Client: My target is a carboxypeptidase-like protein from Hoylesella shahii, possibly a single domain of it. Its sequence is: MLLAGLFLVIGTALADDRFSGVVTASDTGEPIVGATVKVVGTTLGTVTDLDGKFFIDAPDGAKLEISYVGMTSKTLKAAKQMNIKLEPNSKVLEEVGVMGYGNFIEYGC

My starting design is a 94-residue minibinder: SSDEEKRRRYRRELRILIRARERVKRALERGEVTANLMLTLIGLRSLVKRVKRKAKDIDEETYREADRLKNKISRLLRKYFGANADLYEFDFDD

The two are predicted to dock like this:
Amino acid sequence: MLLAGLFLVIGTALADDRFSGVVTASDTGEPIVGATVKVVGTTLGTVTDLDGKFFIDAPDGAKLEISYVGMTSKTLKAAKQMNIKLEPNSKVLEEVGVMGYGNFIEYGC
Amino acid sequence: SSDEEKRRRYRRELRILIRARERVKRALERGEVTANLMLTLIGLRSLVKRVKRKAKDIDEETYREADRLKNKISRLLRKYFGANADLYEFDFDD
């Protein structure tokens, strides 16, 4: 029996683990508000809160991509209680390309 | 008092969100129109709604400023990502 349910992340996921972490700027040590945290290969994602914290449900073994404007993106394996530091991207002009269609091209907009 | 401590906290939180939105707005105006910035705006708006809710009956000025910021974020979402982008929310209450 398969329950095909649409659910909001309210506290639990039946098949996923909940991972968490904090995202900070490496140069200042300050929390980054609104950084994106996405499960690689999916359209599932969240953003960091006012304390730089995030929670995301994903399968074990999933990789997360952490991104923020003006920072070099990081991809790493999901783990409990991650501490993620982003560095300012001095090469951002080359990587930001006008071809910037990510995993969210035409999301119901 | 406890209410005065809450007023200071909510005002600080709102200032952080104002600056974050300005950072995203400048990037969008330079042509960086990406799915990541759409997600950031949706997240910022959800956080602003949370501050607005917390400030209700505690700090009317912060409440009104948060409402204005929420509307500014919604306008950016619609302008750069279309009317349907305004339908998404993040749930930050655990």

Where does it sit?

Consultant: On target strands that include Gly34, Thr36, Lys38, Val47 and Asp49, and on loops carrying Val33, Leu50, Tyr68 and Val69. Every structure and effect here is predicted by computation, with no binding measurements behind it. Each variant is built on and compared with the best design so far, the reference.

Client: Binder Ala27, in helix 1, grazes target Val69. Is A27I worth making?

Consultant: Probably not; binding is predicted to fall sharply. Ile27 packs against Val69, but the binder shifts. Its Leu47 gains target Val47, while Arg23 leaves target Tyr68 and the hydrogen bonds to target Lys38 and Gly34 disappear. The larger side chain may lever it out of position.

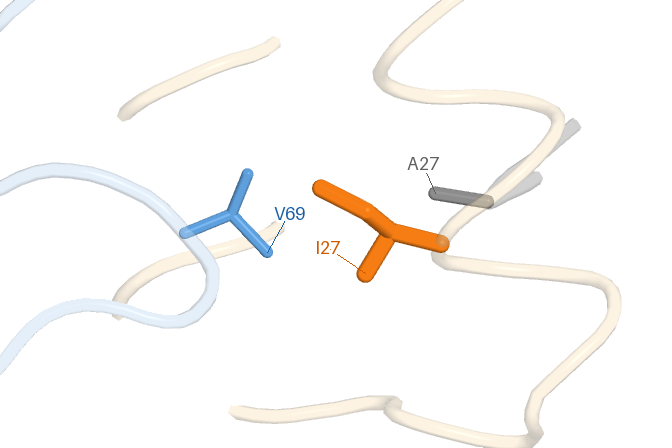
A27I beside target Val69, with the old side chain gray, the new one orange and target residues blue. Each close-up shows one of several predicted models, with close polar atoms joined by dashes; the description keeps to bonds found in a majority of the models.

Client: Binder Asn36, in helix 2, hydrogen-bonds to target Lys38. Does N36Q make a better or a worse binder?

Consultant: A worse one, as modelled. Gln36 rests against target Thr36 and Ser67 in an altered pose, without that bond. The extra methylene probably carries the amide past its partner.

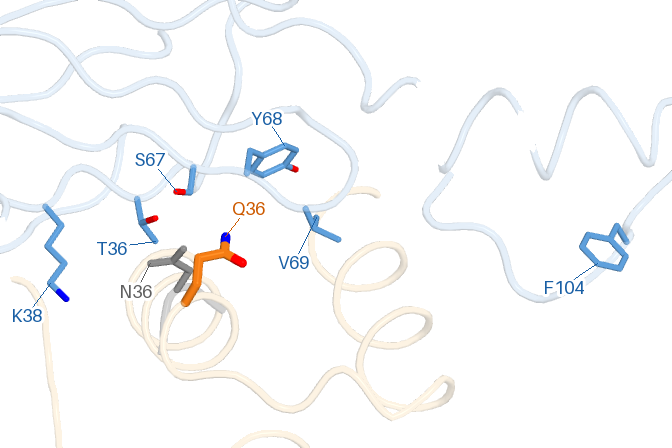
N36Q with target Thr36, Lys38, Ser67 and nearby residues.

Client: Binder Phe90, in the tail loop, lies against target Thr46 and Val47. Is F90T a gain, a loss or neutral?

Consultant: A predicted loss. Thr90 finds no lasting contact, the pose changes, and binder Phe92 comes off target Val47 and Asp49. Threonine may be too small and polar to hold the tail down.

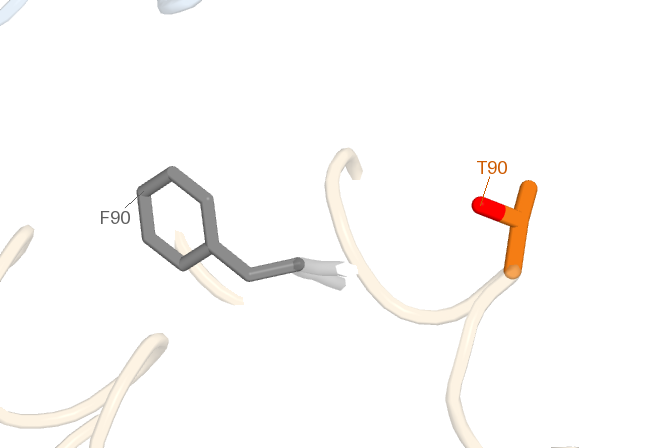
F90T, with the old binder overlaid on the new pose and no target residue close enough to draw.

Client: I'm considering F81Y in binder helix 3, where Phe81 has no stable target contact. Worth it?

Consultant: Not for binding; little change is expected. The pose moves, but Tyr81 also makes no stable contact, so its hydroxyl seems to have no partner on the target.

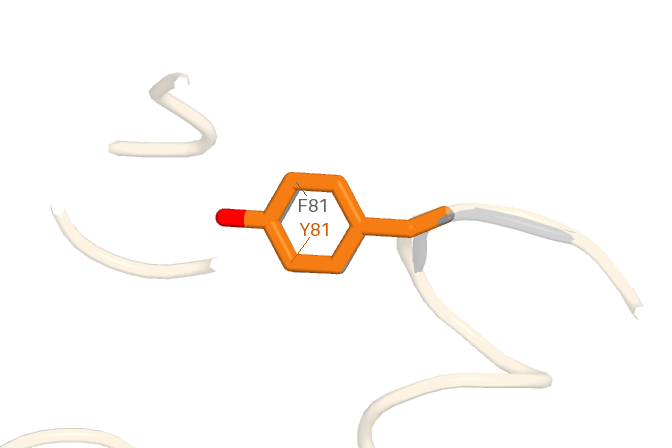
F81Y, with the old binder overlaid on the new pose and no target residue in range.

Client: Binder Thr40, in helix 2, sits against target Gly34 and hydrogen-bonds to its backbone. Better or worse with T40N?

Consultant: Far worse, by prediction. Asn40 keeps the hydrogen bond but loses the packing, and as the binder moves, its Phe92 leaves target Asp49. Glycine exposes the backbone to close approach, and threonine's compact branched shape probably fits there as asparagine cannot.

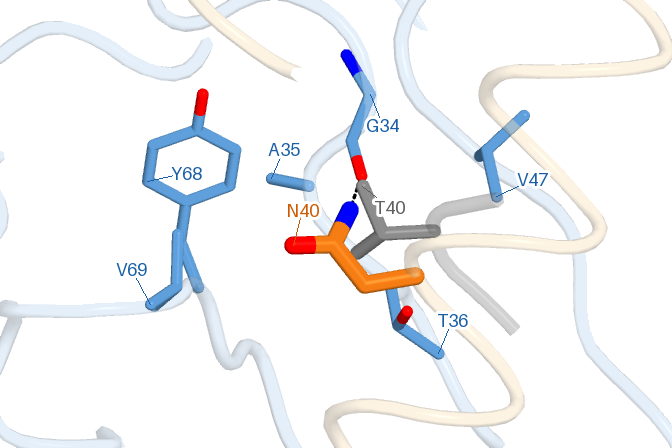
T40N with target Gly34, Ala35, Thr36 and surrounding residues.

Client: Binder Glu13, in helix 1, touches target Leu50. How would you label E13D?

Consultant: A predicted gain, so E13D enters the reference. Asp13 still touches Leu50, with the same charge on a shorter side chain. It may fit more neatly, but the contacts don't explain the improvement.

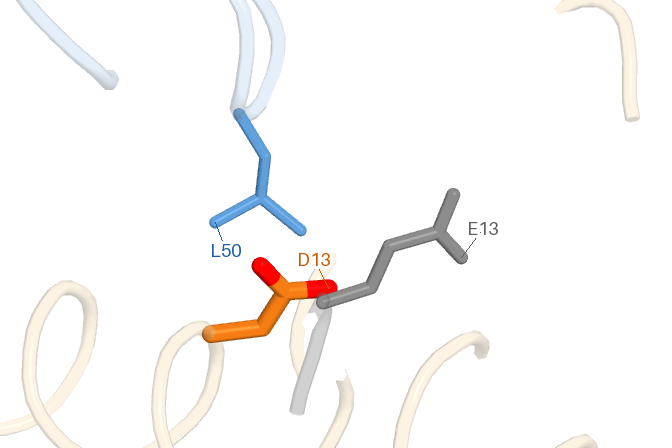
E13D beside target Leu50.

Client: Back to binder Phe90, which lies on target Thr46 and Val47. Is F90I worthwhile?

Consultant: Probably, yes. Stronger binding is predicted, and F90I is carried forward. Ile90 contacts only Val47, but the pose adjusts and binder Leu39 picks up target Thr36 and Val47. Isoleucine is branched like threonine but larger and nonpolar, which suggests this position needs hydrophobic bulk, though not a ring.

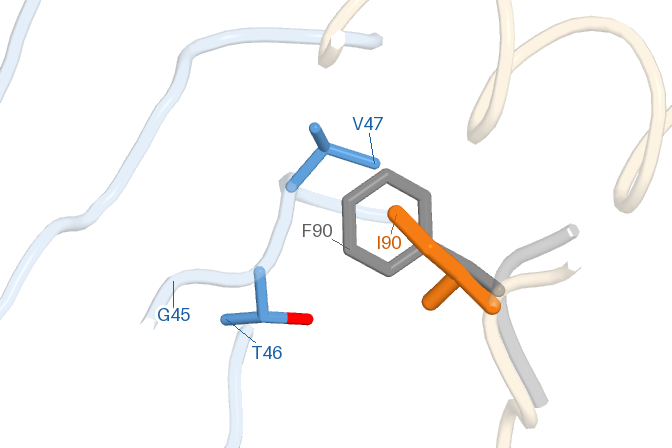
F90I with target Gly45, Thr46 and Val47.

Client: Binder Leu17, in helix 1, leans on target Leu50. Does L17F improve the binder or worsen it?

Consultant: It is predicted to worsen it greatly. Phe17 reaches target Val33 as well as Leu50, and binder Leu39 gains target Lys38, yet the pose is displaced. The added contacts don't account for the loss; perhaps the ring is too bulky here.

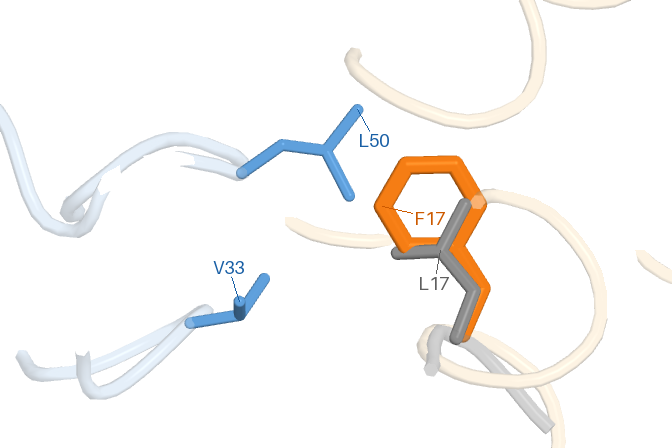
L17F with target Val33 and Leu50.

Client: Binder Lys56 lies in a loop and has no regular contact with the target. Gain, loss or neutral for K56R?

Consultant: Neutral, as computed. Arg56 keeps the positive charge and likewise doesn't engage the target, which probably explains it.

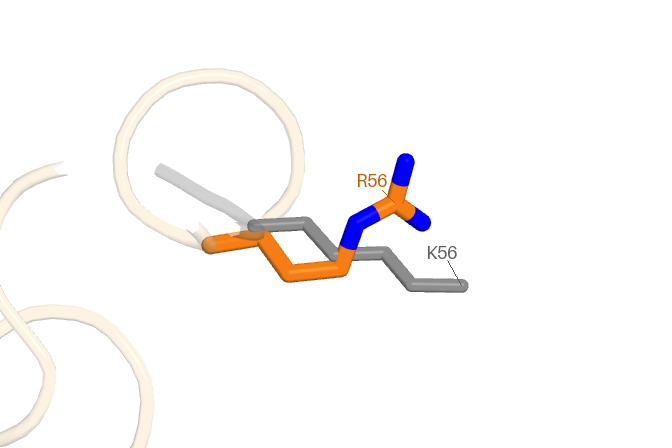
K56R, with no target residue near enough to show.

Client: Binder Phe92, in the tail, packs against target Val47 and Asp49. Is F92Y worth a try?

Consultant: Probably, yes. Binding is predicted to improve, and F92Y joins the reference. Tyr92 retains that packing and adds a hydrogen bond to the Val47 backbone, while the pose shifts and binder Leu39 meets target Lys38. The hydroxyl likely satisfies an exposed backbone group on the strand without sacrificing the ring's fit.

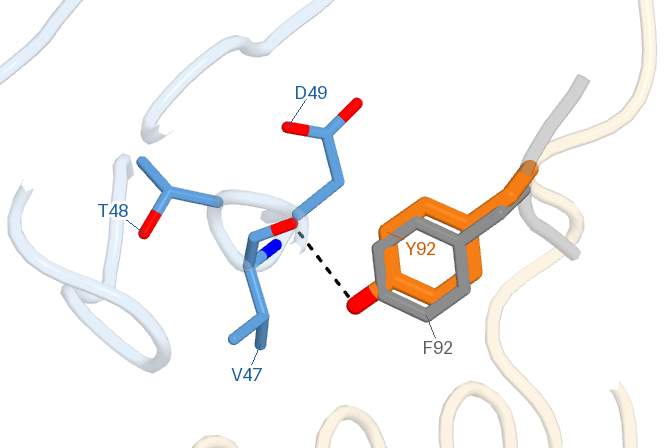
F92Y with target Val47, Thr48 and Asp49.

Client: Binder Glu22, in helix 1, has no consistent target partner. Is the binder better or worse with E22R?

Consultant: Neither; predicted binding stays comparable. Arg22 finds no partner either, so the charge here seems to matter little.

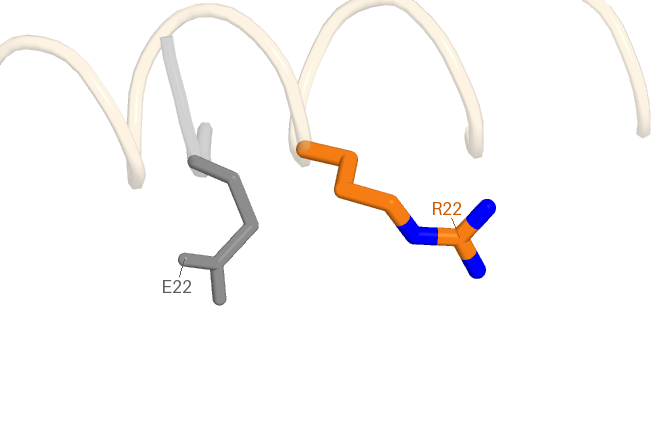
E22R, with no target residue within drawing distance.

Client: Binder Leu37, in helix 2, only brushes target Val69 in the current reference. What label does L37N get?

Consultant: Neutral in the prediction, so leucine stays. Asn37 also brushes Val69, and binder Ala27 now packs against that residue. The contact from position 37 is probably too light for its polarity to count.

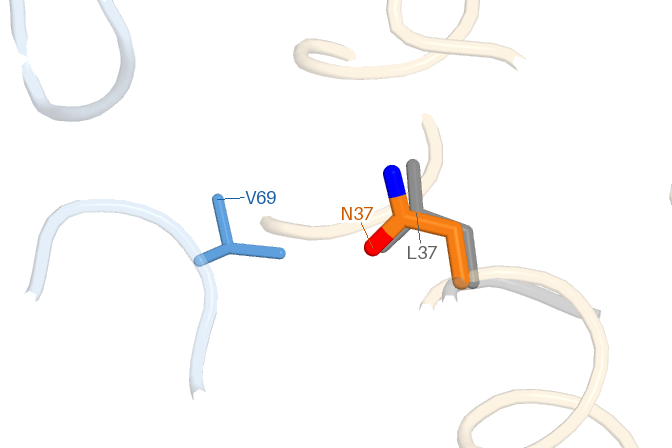
L37N beside target Val69.

Client: Binder Glu65, in helix 3, makes no sustained target contact. Is there any value in E65K?

Consultant: Not for binding; it is expected to stay about the same. Lys65 makes none either, so the reversed charge presumably lies outside the interface.

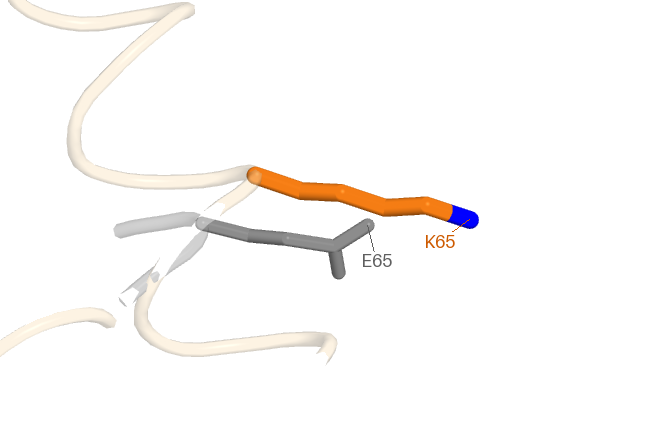
E65K, with no target residue close enough to appear.

Client: Binder Ile16, in helix 1, contacts target Val33 and Leu50. Would I16L be better or worse?

Consultant: Neither; modelled binding is similar, and the reference keeps isoleucine. Leu16 holds Leu50 but lets go of Val33, suggesting that this particular contact is dispensable.

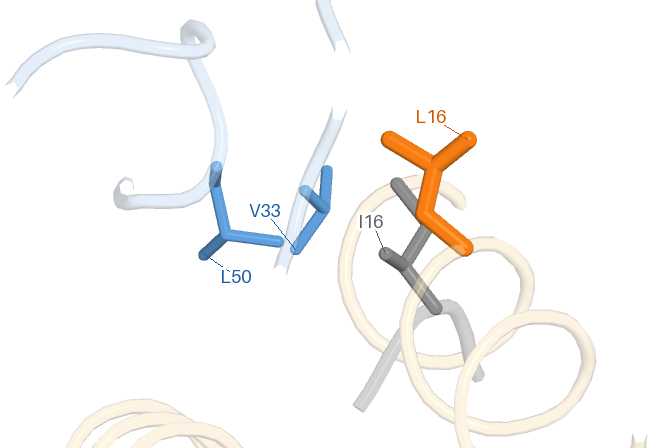
I16L with target Val33 and Leu50.

Client: Binder Ala20, also in helix 1, just reaches target Val33. Is A20S a gain, a loss or neutral?

Consultant: Predicted neutral, and not kept. Ser20 skims target Val33 and Tyr68. Its hydroxyl apparently fits, but forms no hydrogen bond to the target.

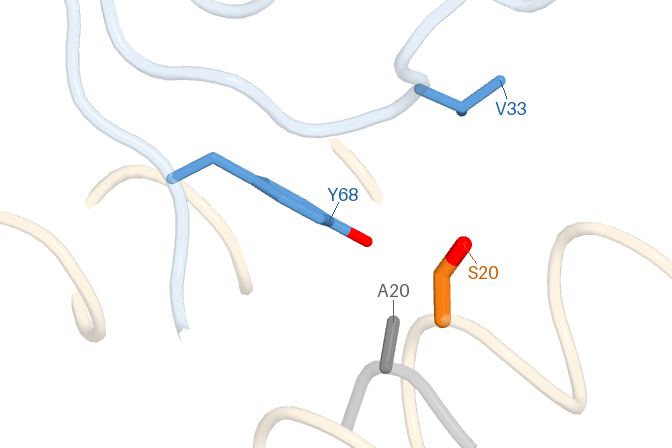
A20S with target Val33 and Tyr68.

Client: Binder Asp13 rests against target Leu50. Would D13L pay off?

Consultant: Probably not; a large drop in binding is predicted. Leu13 still touches Leu50, and binder Leu47 joins it, but binder Ile16 loses Leu50 and binder Leu39 loses target Lys38. Pairing leucines looks natural, yet here it seems to disturb the surrounding packing. Since aspartate also beats glutamate, both shortness and negative charge may matter.

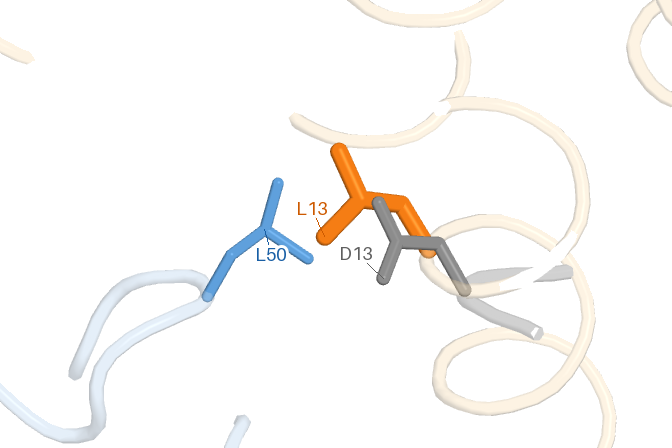
D13L beside target Leu50.

Client: Binder Asp94, at the tail's tip, has no settled target contact. Better or worse with D94E?

Consultant: Neither; computed binding is comparable. Glu94 has no settled contact either, so the extra length appears to add nothing.

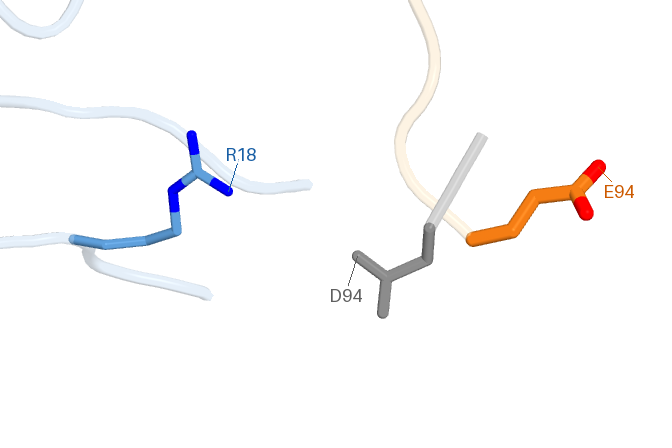
D94E with target Arg18.

Client: Which design comes out best overall?

Consultant: The one carrying E13D+F90I+F92Y. It is predicted to bind far better than the start, with a confidently modelled interface. Its sequence is: SSDEEKRRRYRRDLRILIRARERVKRALERGEVTANLMLTLIGLRSLVKRVKRKAKDIDEETYREADRLKNKISRLLRKYFGANADLYEIDYDD

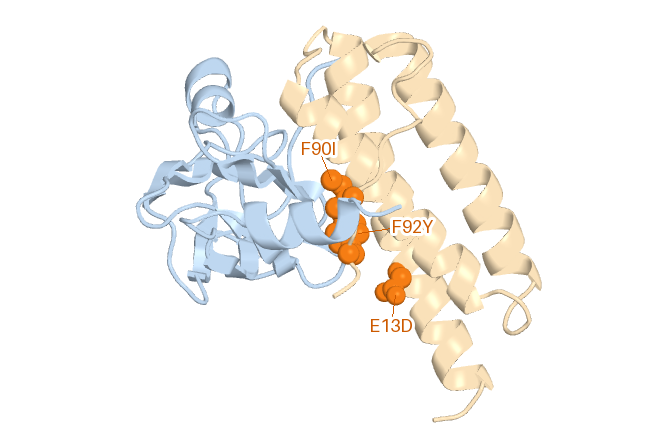
The final complex, with the target pale blue, the binder pale orange and the E13D+F90I+F92Y side chains as orange spheres.

Client: So what does this target want from a binder?

Consultant: In helix 1, the predictions favor a short acidic Asp13 and aliphatic side chains at 16 and 17 around target Leu50. They also favor a small residue at 27, near target Val69. Binder Arg23 packs against target Tyr68 and Val69 and hydrogen-bonds to the latter's backbone, though no variant tests it.

In helix 2, they favor compact polar residues: Asn36 bonding to target Lys38 and Ser67, and Thr40 fitted against target Gly34. Binder Leu39 spreads across the target's strands and binder Leu47 meets target Asp49, both also untested. In the tail, they favor hydrophobic Ile90 on target Val47, and Tyr92, which combines ring packing with a backbone hydrogen bond.

They argue against leucine at binder position 13, extra bulk at 17 or 27, a longer amide at 36, asparagine at 40 and a small polar residue at 90. Mutations away from the interface change predicted binding little, and a new contact is a poor trade when it unsettles those around it.